Nanobody mutations at a transglycosylase SLT domain

The target is a transglycosylase SLT domain-containing protein from Terriglobia, possibly a single domain of the full protein.

Target sequence: MRKLITSGMFVMGIVSLPVSMSLSQARTTPSSDYRNDPRLQTLRNFFSKAECPAAKYSEAFLEAADAYELDWRLLPSLSFVESTGGKSARFNNLFGWDSGRAHFPNPIAAIHAVGYKLANSILYKDKSLDRLLATYNPKLEYAQKVKSVMRRISPSE

Its site combines helices and loops with the chain's C-terminal tail. The binder is a nanobody of 126 residues.

Starting design: EVQLQASGGGLVQAGGSLRLSCAASGRTFNILRMAWFRQAPGKEREFVTAITWRRGRTSYTDSVKGRFTISRDNAKNTVYLEMNSLKPEDTAVYYCATSGMGNGNLSRDPSEYQYWGQGTQVTVSS

Computed backbone of the complex, before any changes:
């Protein structure tokens, strides 16, 4: 029996995908060059040090953050808290979406689906970081846990 | 960390124009949004305008809409505030501020901005 029951994770949402068309386009067309971006190596080092499968998707995390105007550390930190950067993810569900029940065709699809929702869903789009995280998971310590990971990725905050 | 340098203030007659600049240095890859706040003597610091770094979405306080324009030059890590049709009530110290934490909301709350410039004085005489 998996431990992804409601008591530790409150992921509000329905996996209903306008996303599949966007993800097809994203997978066939490179949109940005991050090779000289210091965020890329920083994120790769963070995930690699923890031996996370998500390390190889570091560029996709940055692409999504820039596309949806999110703090570049947010999606990586959510994936770290929810699945330890992919170590415990099933169905490419890096983010524990739909109480762990969501299925994605690949990890890049999951990154963009969650990123899109955080930026555009009425549940998230106009909220401060603390309110966004409380909506994502209402457990009291959750927001501080995610923000702690964000500071570990880059301590400038 | 990020350092911000605001410039371009001065004394101007009512109806005149000024252009403020805010140059960012340091860890500029963390910039998510930039804002201008202002503070008149004896008043609380108030939101003027903000812009998102990547897409250039903007927000303005009502009293400056149609008169002020925010823009950015990402290559120069610089934000500009074009102020037209200036009024004596625009007299204040203008501060630029930035934040790299959060989502892309254009917060009007000063506590959501981590880095602040020194400020530049704008004085509008009647």
């Amino acid at each position: 029996m998996r431990k992804l029951i409601t008591s530790g994770m409150f992921v509000m949402g329905i996996v209903s995908l306008p996303v599949s068309m966007s993800l097809s386009q994203a997978r066939t067309t490179p949109s940005s060059d991050y090779r000289n971006d210091p965020r890329l190596q920083t994120l790769r080092n963070f995930f690699s040090k923890a031996e996370c499968p998500a390390a190889k998707y570091s560029e996709a995390f940055l692409e999504a953050a820039d596309a949806y105007e999110l703090d570049w550390r947010l999606l990586p930190s959510l994936s770290f808290v929810e699945s330890t950067g992919g170590k415990s993810a099933r169905f490419n569900n890096l983010f524990g979406w739909d109480s762990g029940r969501a299925h994605f065709p690949n990890p890049i699809a999951a990154i963009h689906a969650v990123g899109y929702k955080l930026a555009n869903s009425i549940l998230y789009k106009d909220k401060s970081l603390d309110r966004l995280l409380a909506t994502y998971n209402p457990k009291l310590e959750y927001a501080q846990k995610v923000k702690s990971v964000m500071r570990r990725i880059s301590p400038s905050e | 960390e990020v350092q911000l340098q605001a410039s371009g203030g001065g004394l101007v007659q009512a109806g005149g124009s000024l252009r403020l600049s805010c140059a960012a240095s340091g860890r500029t890859f963390n910039i998510l949004r930039m804002a201008w706040f202002r503070q008149a003597p004896g008043k609380e610091r108030e939101f003027v305008t903000a812009i998102t770094w990547r897409r250039g979405r903007t927000s303005y306080t009502d009293s400056v809409k149609g008169r002020f324009t925010i823009s950015r030059d990402n290559a120069k890590n610089t934000v500009y505030l074009e102020m037209n049709s200036l009024k004596p009530e625009d007299t204040a110290v203008y501060y630029c501020a930035t934040s790299g934490m959060g989502n892309g909301n254009l917060s009007r709350d000063p506590s959501e901005y981590q880095y602040w410039g020194q400020g530049t004085q704008v004085t509008v005489s009647s």

Both chains are numbered sequentially, without an antibody numbering scheme. The site spans the target's Pro38 and Arg39, Asp66 to Leu74, Asp126 to Leu132, and Met150 to Glu157. Every structure and binding verdict here is computed, not measured. Each candidate is made from the best design so far and compared with it.

The first candidate is Arg54→Ala in CDR2. The arginine forms a salt bridge with the target's Asp66 but lies near its like-charged Arg39. Predicted recognition of the target is better, and the mutation is kept. Alanine still rests against Asp66, and the binder's Phe29 gains contact with the target's Trp72. Relief of charge repulsion may outweigh the lost salt bridge.

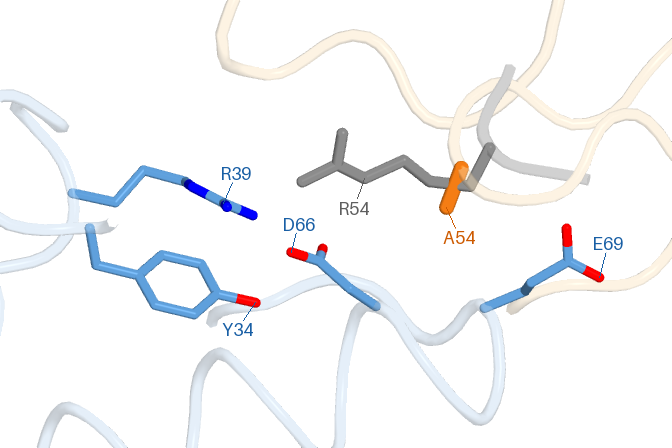
Arg54→Ala, with the old side chain in gray, the new one in orange, and the target's Tyr34, Arg39, Asp66 and Glu69 in blue. Throughout, dashed lines are the polar contacts of just the one model drawn; only those that persist from model to model count as bonds in the text.

Leu32→Val shortens a CDR1 side chain that lies against the target's Leu70 and Asp71. Predicted affinity turns out much higher, and this mutation is also carried forward. Valine only grazes the target's Glu69 and Asp71. The binder's Asn103 and Asn105 release the target's Lys127 backbone, and Asn103 instead meets Leu70 and hydrogen-bonds to the Asp71 backbone. The smaller residue probably leaves room for CDR3 to settle there.

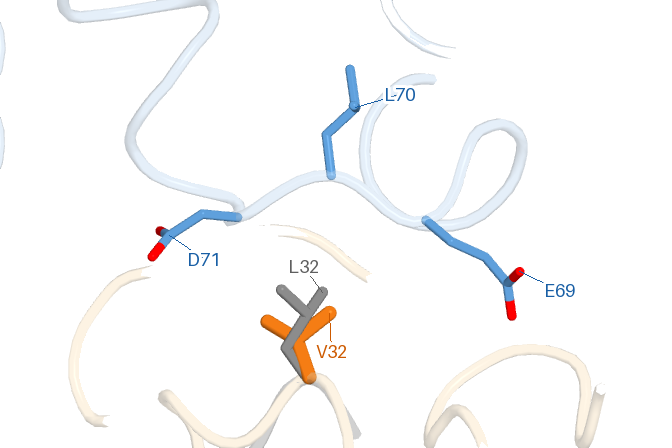
Leu32→Val beside the target's Glu69, Leu70 and Asp71.

The next candidate combines Phe29→Trp in CDR1 with Gly104→Leu and Tyr115→Val in CDR3. Phe29 touches the target's Arg39 and Trp72, while Gly104 and Tyr115 hydrogen-bond to the backbones of its Glu69 and Ser156, respectively. The combination yields a much looser predicted binder and is dropped. Trp29 and Leu104 find new packing, but the Glu69 and Ser156 bonds vanish, as does Asn103's hold on the target's Leu70 and Asp71. Lost backbone bonds may explain the result, though no single mutation can be blamed.

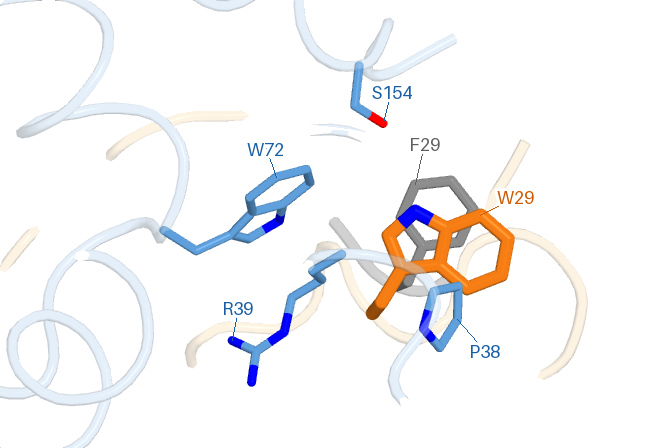
Phe29→Trp with the target's Pro38, Arg39, Trp72 and Ser154.

Gly100→Thr, Asn103→Tyr and Tyr115→Asn all fall in CDR3. Gly100 bonds through its backbone to the target's Arg73 and Ser156, Asn103 holds Leu70 and Asp71, and Tyr115 bonds to Ser156. The modelled association is far weaker, and the candidate is discarded. No reliable bound arrangement emerges, so the three effects cannot be separated.

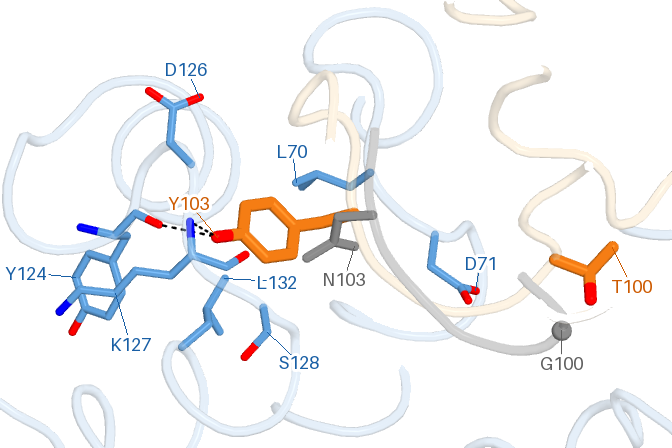
Asn103→Tyr and Gly100→Thr, with target residues including Leu70, Asp71, Lys127 and Leu132.

Phe29→Leu, Met101→Tyr and Pro110→Ala come together. Phe29 sits on the target's Arg39 and Trp72. In CDR3, Met101 lies against the target's Leu129, Lys147 and Met150, and Pro110 has no lasting contact. This sequence is predicted to bind more tightly and becomes the best design so far. Leu29 adds contact with Pro38 and a backbone bond to Trp72, while Ala110 remains unengaged. Tyr101 spreads across Arg73, Met150 and Arg151 and hydrogen-bonds to Ser156 and Glu157. The binder's Arg27 and Asn30 also gain bonds to the tail. A firmer grip there is a plausible cause, but the credit belongs to the trio.

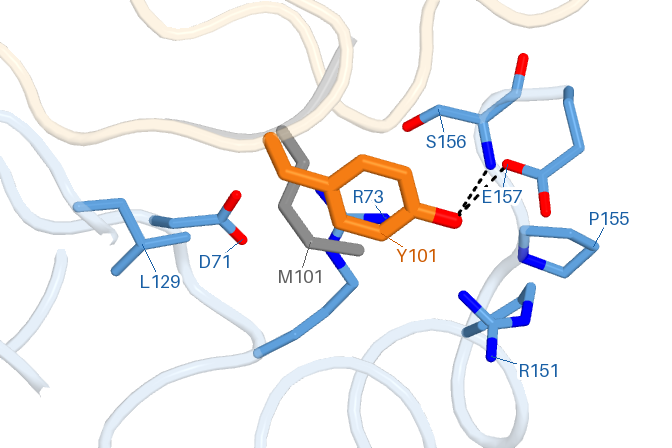
Met101→Tyr among target residues including Arg73, Arg151, Ser156 and Glu157.

Asn103→Leu replaces the amide that touches the target's Leu70 and bonds to its Asp71 backbone. Next to the best design so far, the variant is expected to bind worse, so asparagine stays. Leucine turns to the target's Leu129 and Leu132. That hydrophobic contact apparently cannot repay the lost hydrogen bond.

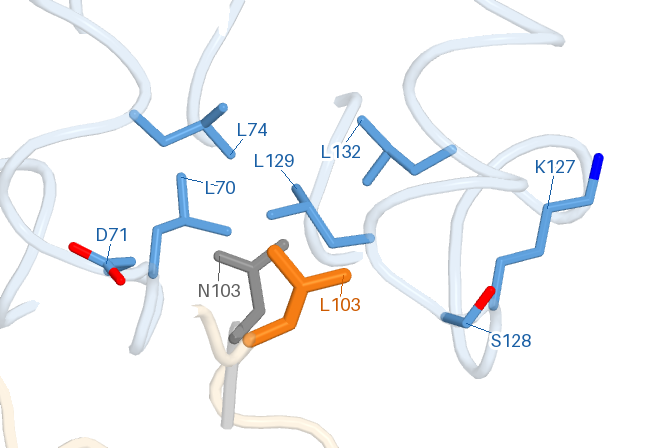
Asn103→Leu near the target's Leu70, Asp71, Leu129 and Leu132.

Arg57→Ser removes a CDR2 salt bridge to the target's Glu69. Computed recognition is poorer, and the mutation is not kept. Serine still hydrogen-bonds to Glu69, but a short neutral side chain probably suits this carboxylate less well. The binder's Asn103 also slips from the target's Asp71 back to Lys127.

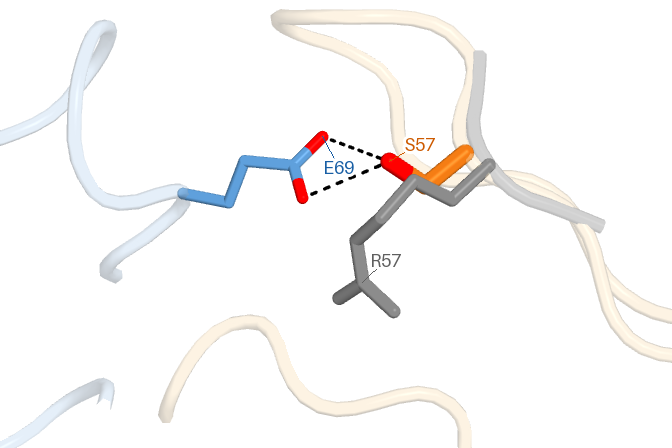
Arg57→Ser facing the target's Glu69.

Another candidate carries Arg27→His, Leu29→Gln and Arg57→His. Arg27, in CDR1, bonds to the backbone of the target's Pro155 and Glu157, Leu29 sits on Pro38, Arg39 and Trp72, and Arg57 pairs with Glu69. Predicted affinity comes out much lower, and all three are dropped. The complex cannot be modelled with confidence. Giving up two positive charges and a nonpolar contact at once may be too much.

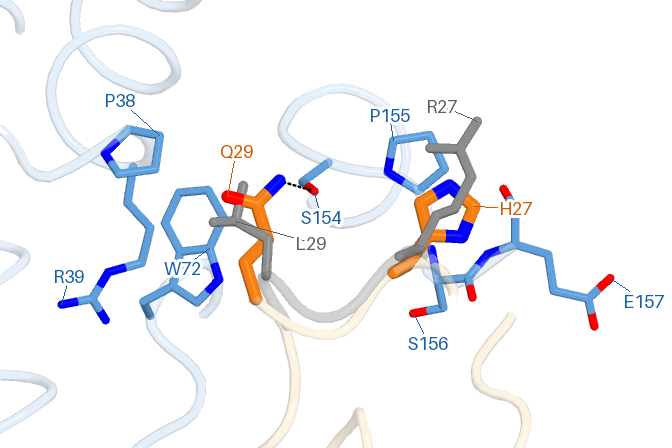
Arg27→His and Leu29→Gln, with target residues including Arg39, Trp72, Pro155 and Glu157.

Arg57→Gly, Gly100→Asn and Tyr101→Phe alter the Glu69 salt bridge, the backbone bonds to the target's Arg73 and Ser156, and the ring that bonds to its tail. Together they give a far looser binder in the prediction and are set aside. Gly57 hardly reaches Glu69, while Asn100 keeps the backbone bonds. Phe101 packs broadly but, lacking a hydroxyl, bonds to neither Ser156 nor Glu157. The losses at 57 and 101 could both contribute.

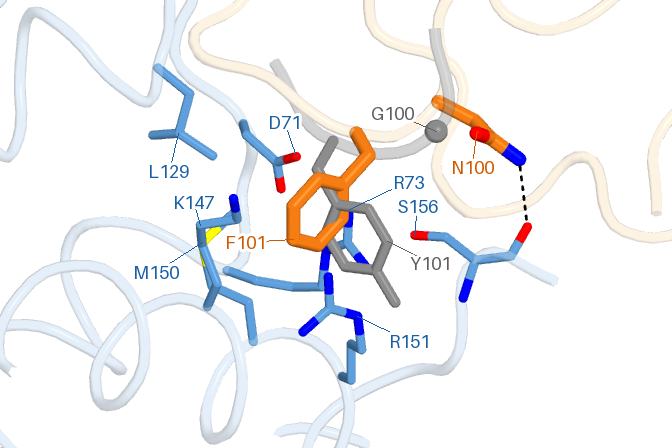
Tyr101→Phe and Gly100→Asn, with target residues including Arg73, Met150, Arg151 and Ser156.

Tyr115→Phe removes the hydroxyl that bonds to the target's Ser156 backbone. The predicted association is about as strong as before, and the best design so far keeps tyrosine. Phenylalanine rests against Ser156, suggesting that ring contact can stand in for this hydrogen bond.

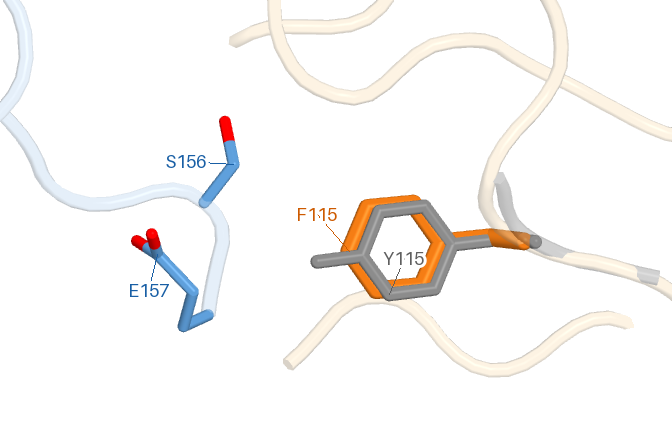
Tyr115→Phe next to the target's Ser156 and Glu157.

Asn105→Arg changes a CDR3 residue lying against the target's Asp126. The sequence is modelled as binding more loosely and goes no further. Arginine forms no salt bridge and merely brushes the target's Glu69 and Lys125 to Lys127. The binder's Asn103 and Gly104 lose their bonds to the Asp71 and Glu69 backbones, so the long side chain seems to unsettle the loop.

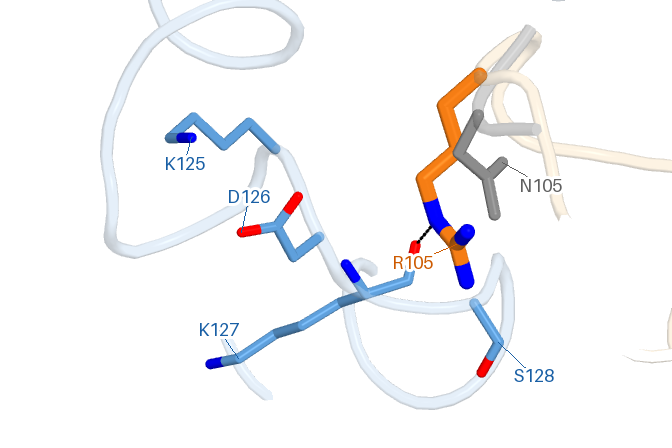
Asn105→Arg along the target's Lys125 to Ser128.

Asn30→Thr concerns a CDR1 residue that touches the target's Arg73 and hydrogen-bonds to Trp72, Ser154, Pro155 and Ser156. Compared with the best design so far, predicted binding is worse, so Asn30 remains. Threonine contacts Arg73 and Ser156 but makes none of those bonds, and CDR3 loses its bonds through Asn103 and Gly104. The amide, both donor and acceptor, appears well matched to this polar niche.

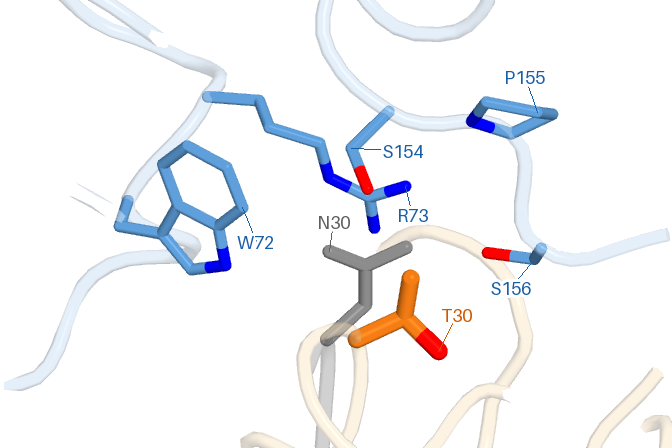
Asn30→Thr with the target's Trp72, Arg73 and Ser154 to Ser156.

Asn30→Ser, Thr52→Ser and Asn105→Arg affect that same network, a CDR2 hydrogen bond to the target's Glu69, and the contact with its Asp126. Predicted recognition is far poorer, and the candidate is dropped. It has no dependable placement on the target. Asn105→Arg is already unfavorable alone, and the share of each serine is unknown.

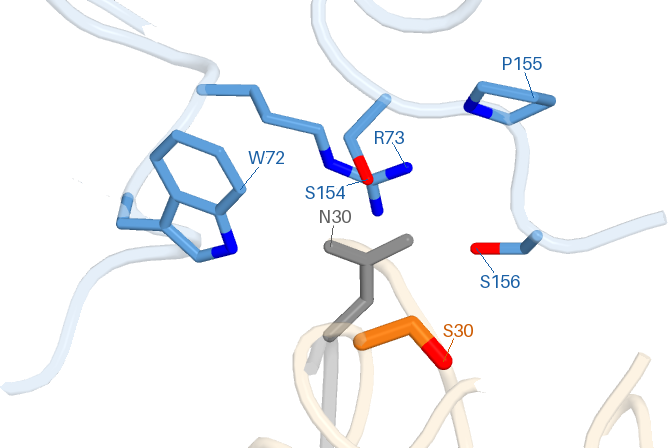
Asn30→Ser, laid onto the earlier design's pose, near the target's Trp72, Arg73 and Ser154 to Ser156.

Tyr101→Pro replaces the ring spanning the target's Arg73, Met150, Arg151 and tail. Computed affinity proves much lower, and tyrosine is retained. Proline touches only Met150, and the binder's Gly100 loses its bonds to Arg73 and Ser156. Besides covering less surface, proline probably distorts the neighboring backbone.

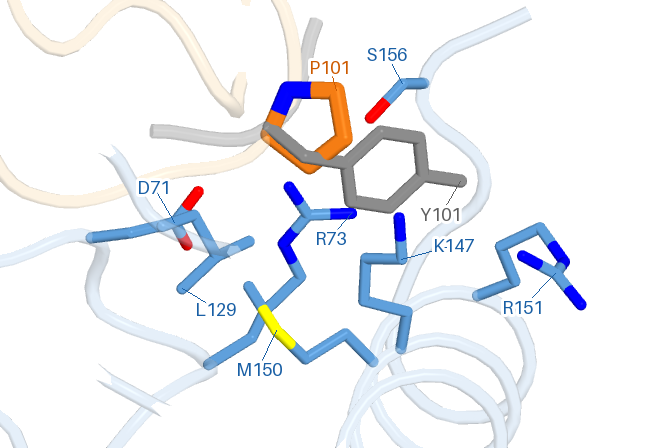
Tyr101→Pro among target residues including Arg73, Met150, Arg151 and Ser156.

Arg55→Asp reverses the charge of a CDR2 residue that lies against the target's Glu69 and bonds to it through its own backbone. The mutation is expected to yield a much looser binder and is not adopted. No credible complex is predicted, likely because the new carboxylate is repelled by the target's Asp66 and Glu69.

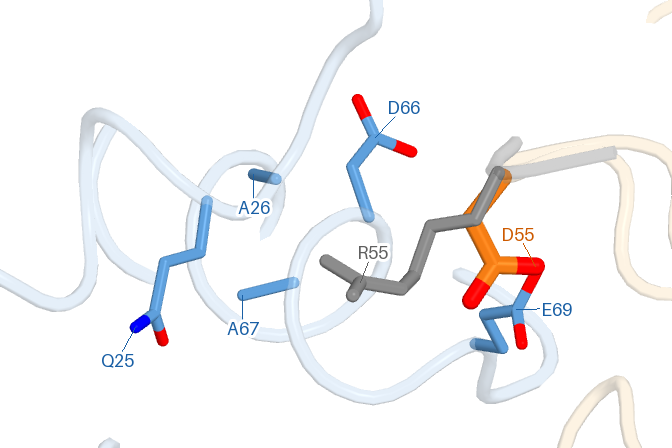
Arg55→Asp, laid onto the earlier design's pose, near the target's Asp66, Ala67 and Glu69.

Asn30→Gln, Arg57→Lys and Glu112→Leu change the bonds to the target's Trp72 and tail, the Glu69 salt bridge, and a CDR3 contact with its Ser128. The modelled association is much weaker, and the set is discarded. The binder's position is too uncertain to assign a cause, even though two of the mutations are chemically conservative.

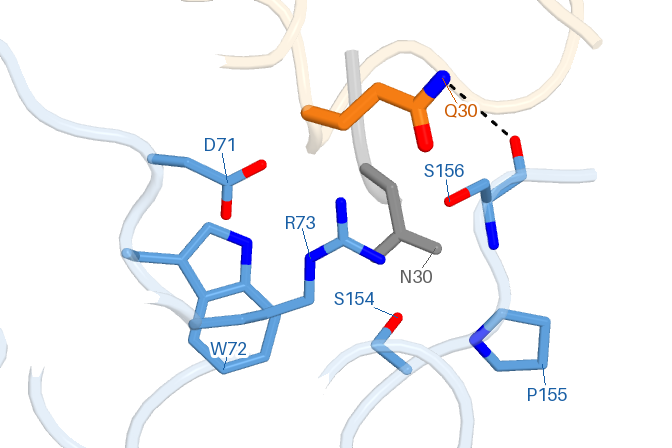
Asn30→Gln with target residues including Trp72, Arg73, Ser154 and Ser156.

Ala54→Leu enlarges the side chain resting on the target's Asp66. This sequence is predicted to bind far more loosely, so alanine stays. Leucine still touches only Asp66, while the binder's Arg27, Leu29 and Asn30 each lose a contact. Bulk here may push CDR1 out of register.

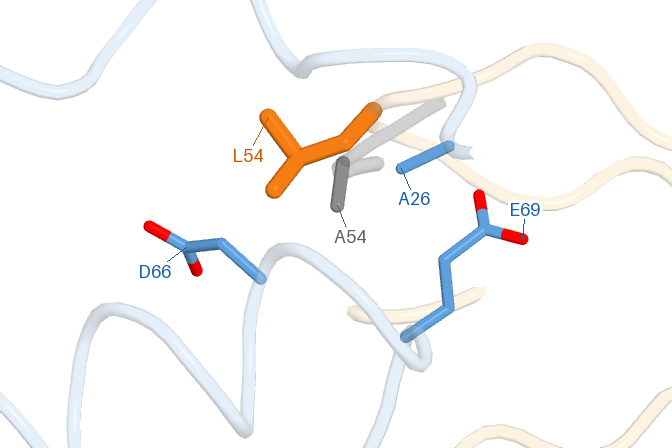
Ala54→Leu beside the target's Ala26, Asp66 and Glu69.

Tyr101→Leu puts an aliphatic residue in place of the ring that covers the target's Arg73, Met150 and Arg151 and bonds to its tail. Against the best design so far, the variant is computed to bind much worse and is dropped. Leucine touches the target's Lys147, Met150 and Arg151 but misses Arg73 and the tail, and CDR1 loses contacts too. Hydrophobicity alone appears insufficient here.

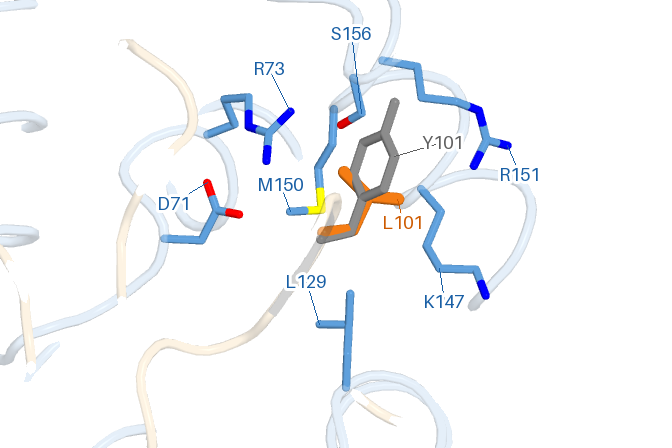
Tyr101→Leu among target residues including Arg73, Lys147, Met150 and Arg151.

The best design overall carries Phe29→Leu, Leu32→Val, Arg54→Ala, Met101→Tyr and Pro110→Ala. Its interface is modelled with confidence, and its predicted binding is far better than that of the starting design.

Final design: EVQLQASGGGLVQAGGSLRLSCAASGRTLNIVRMAWFRQAPGKEREFVTAITWARGRTSYTDSVKGRFTISRDNAKNTVYLEMNSLKPEDTAVYYCATSGYGNGNLSRDASEYQYWGQGTQVTVSS

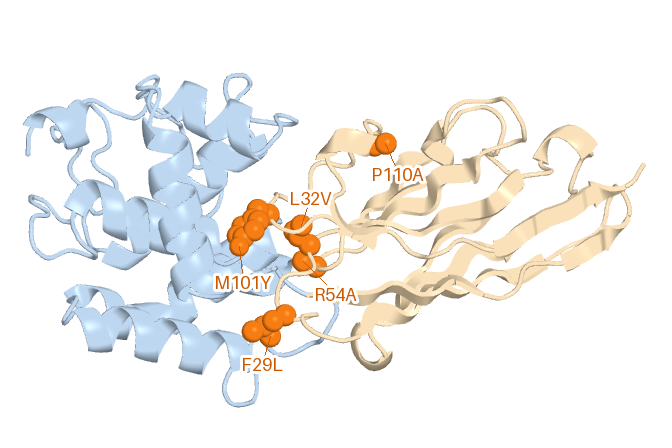
The final complex, with the target in pale blue, the binder in pale orange, and side chains that differ from the start as orange spheres.

For this target, the predictions favor a binder that holds both the Glu69 to Arg73 stretch and the C-terminal tail. Binder positions 30 and 101 link the two, with an asparagine amide at 30 and a tyrosine ring and hydroxyl at 101. Asn103 and the backbones of Gly100, Gly102 and Gly104 supply further hydrogen bonds. The target's Glu69 is best met by Thr52, Arg55 and Arg57. Small side chains are favored at 32 and 54, and leucine at 29 fits against the target's Pro38, Arg39 and Trp72. Position 115 accepts either tyrosine or phenylalanine. The predictions argue against negative charge at 55, losing the arginine at 57, bulk at 54, arginine at 105, and trading the hydrogen bonds at 30, 101 or 103 for packing alone.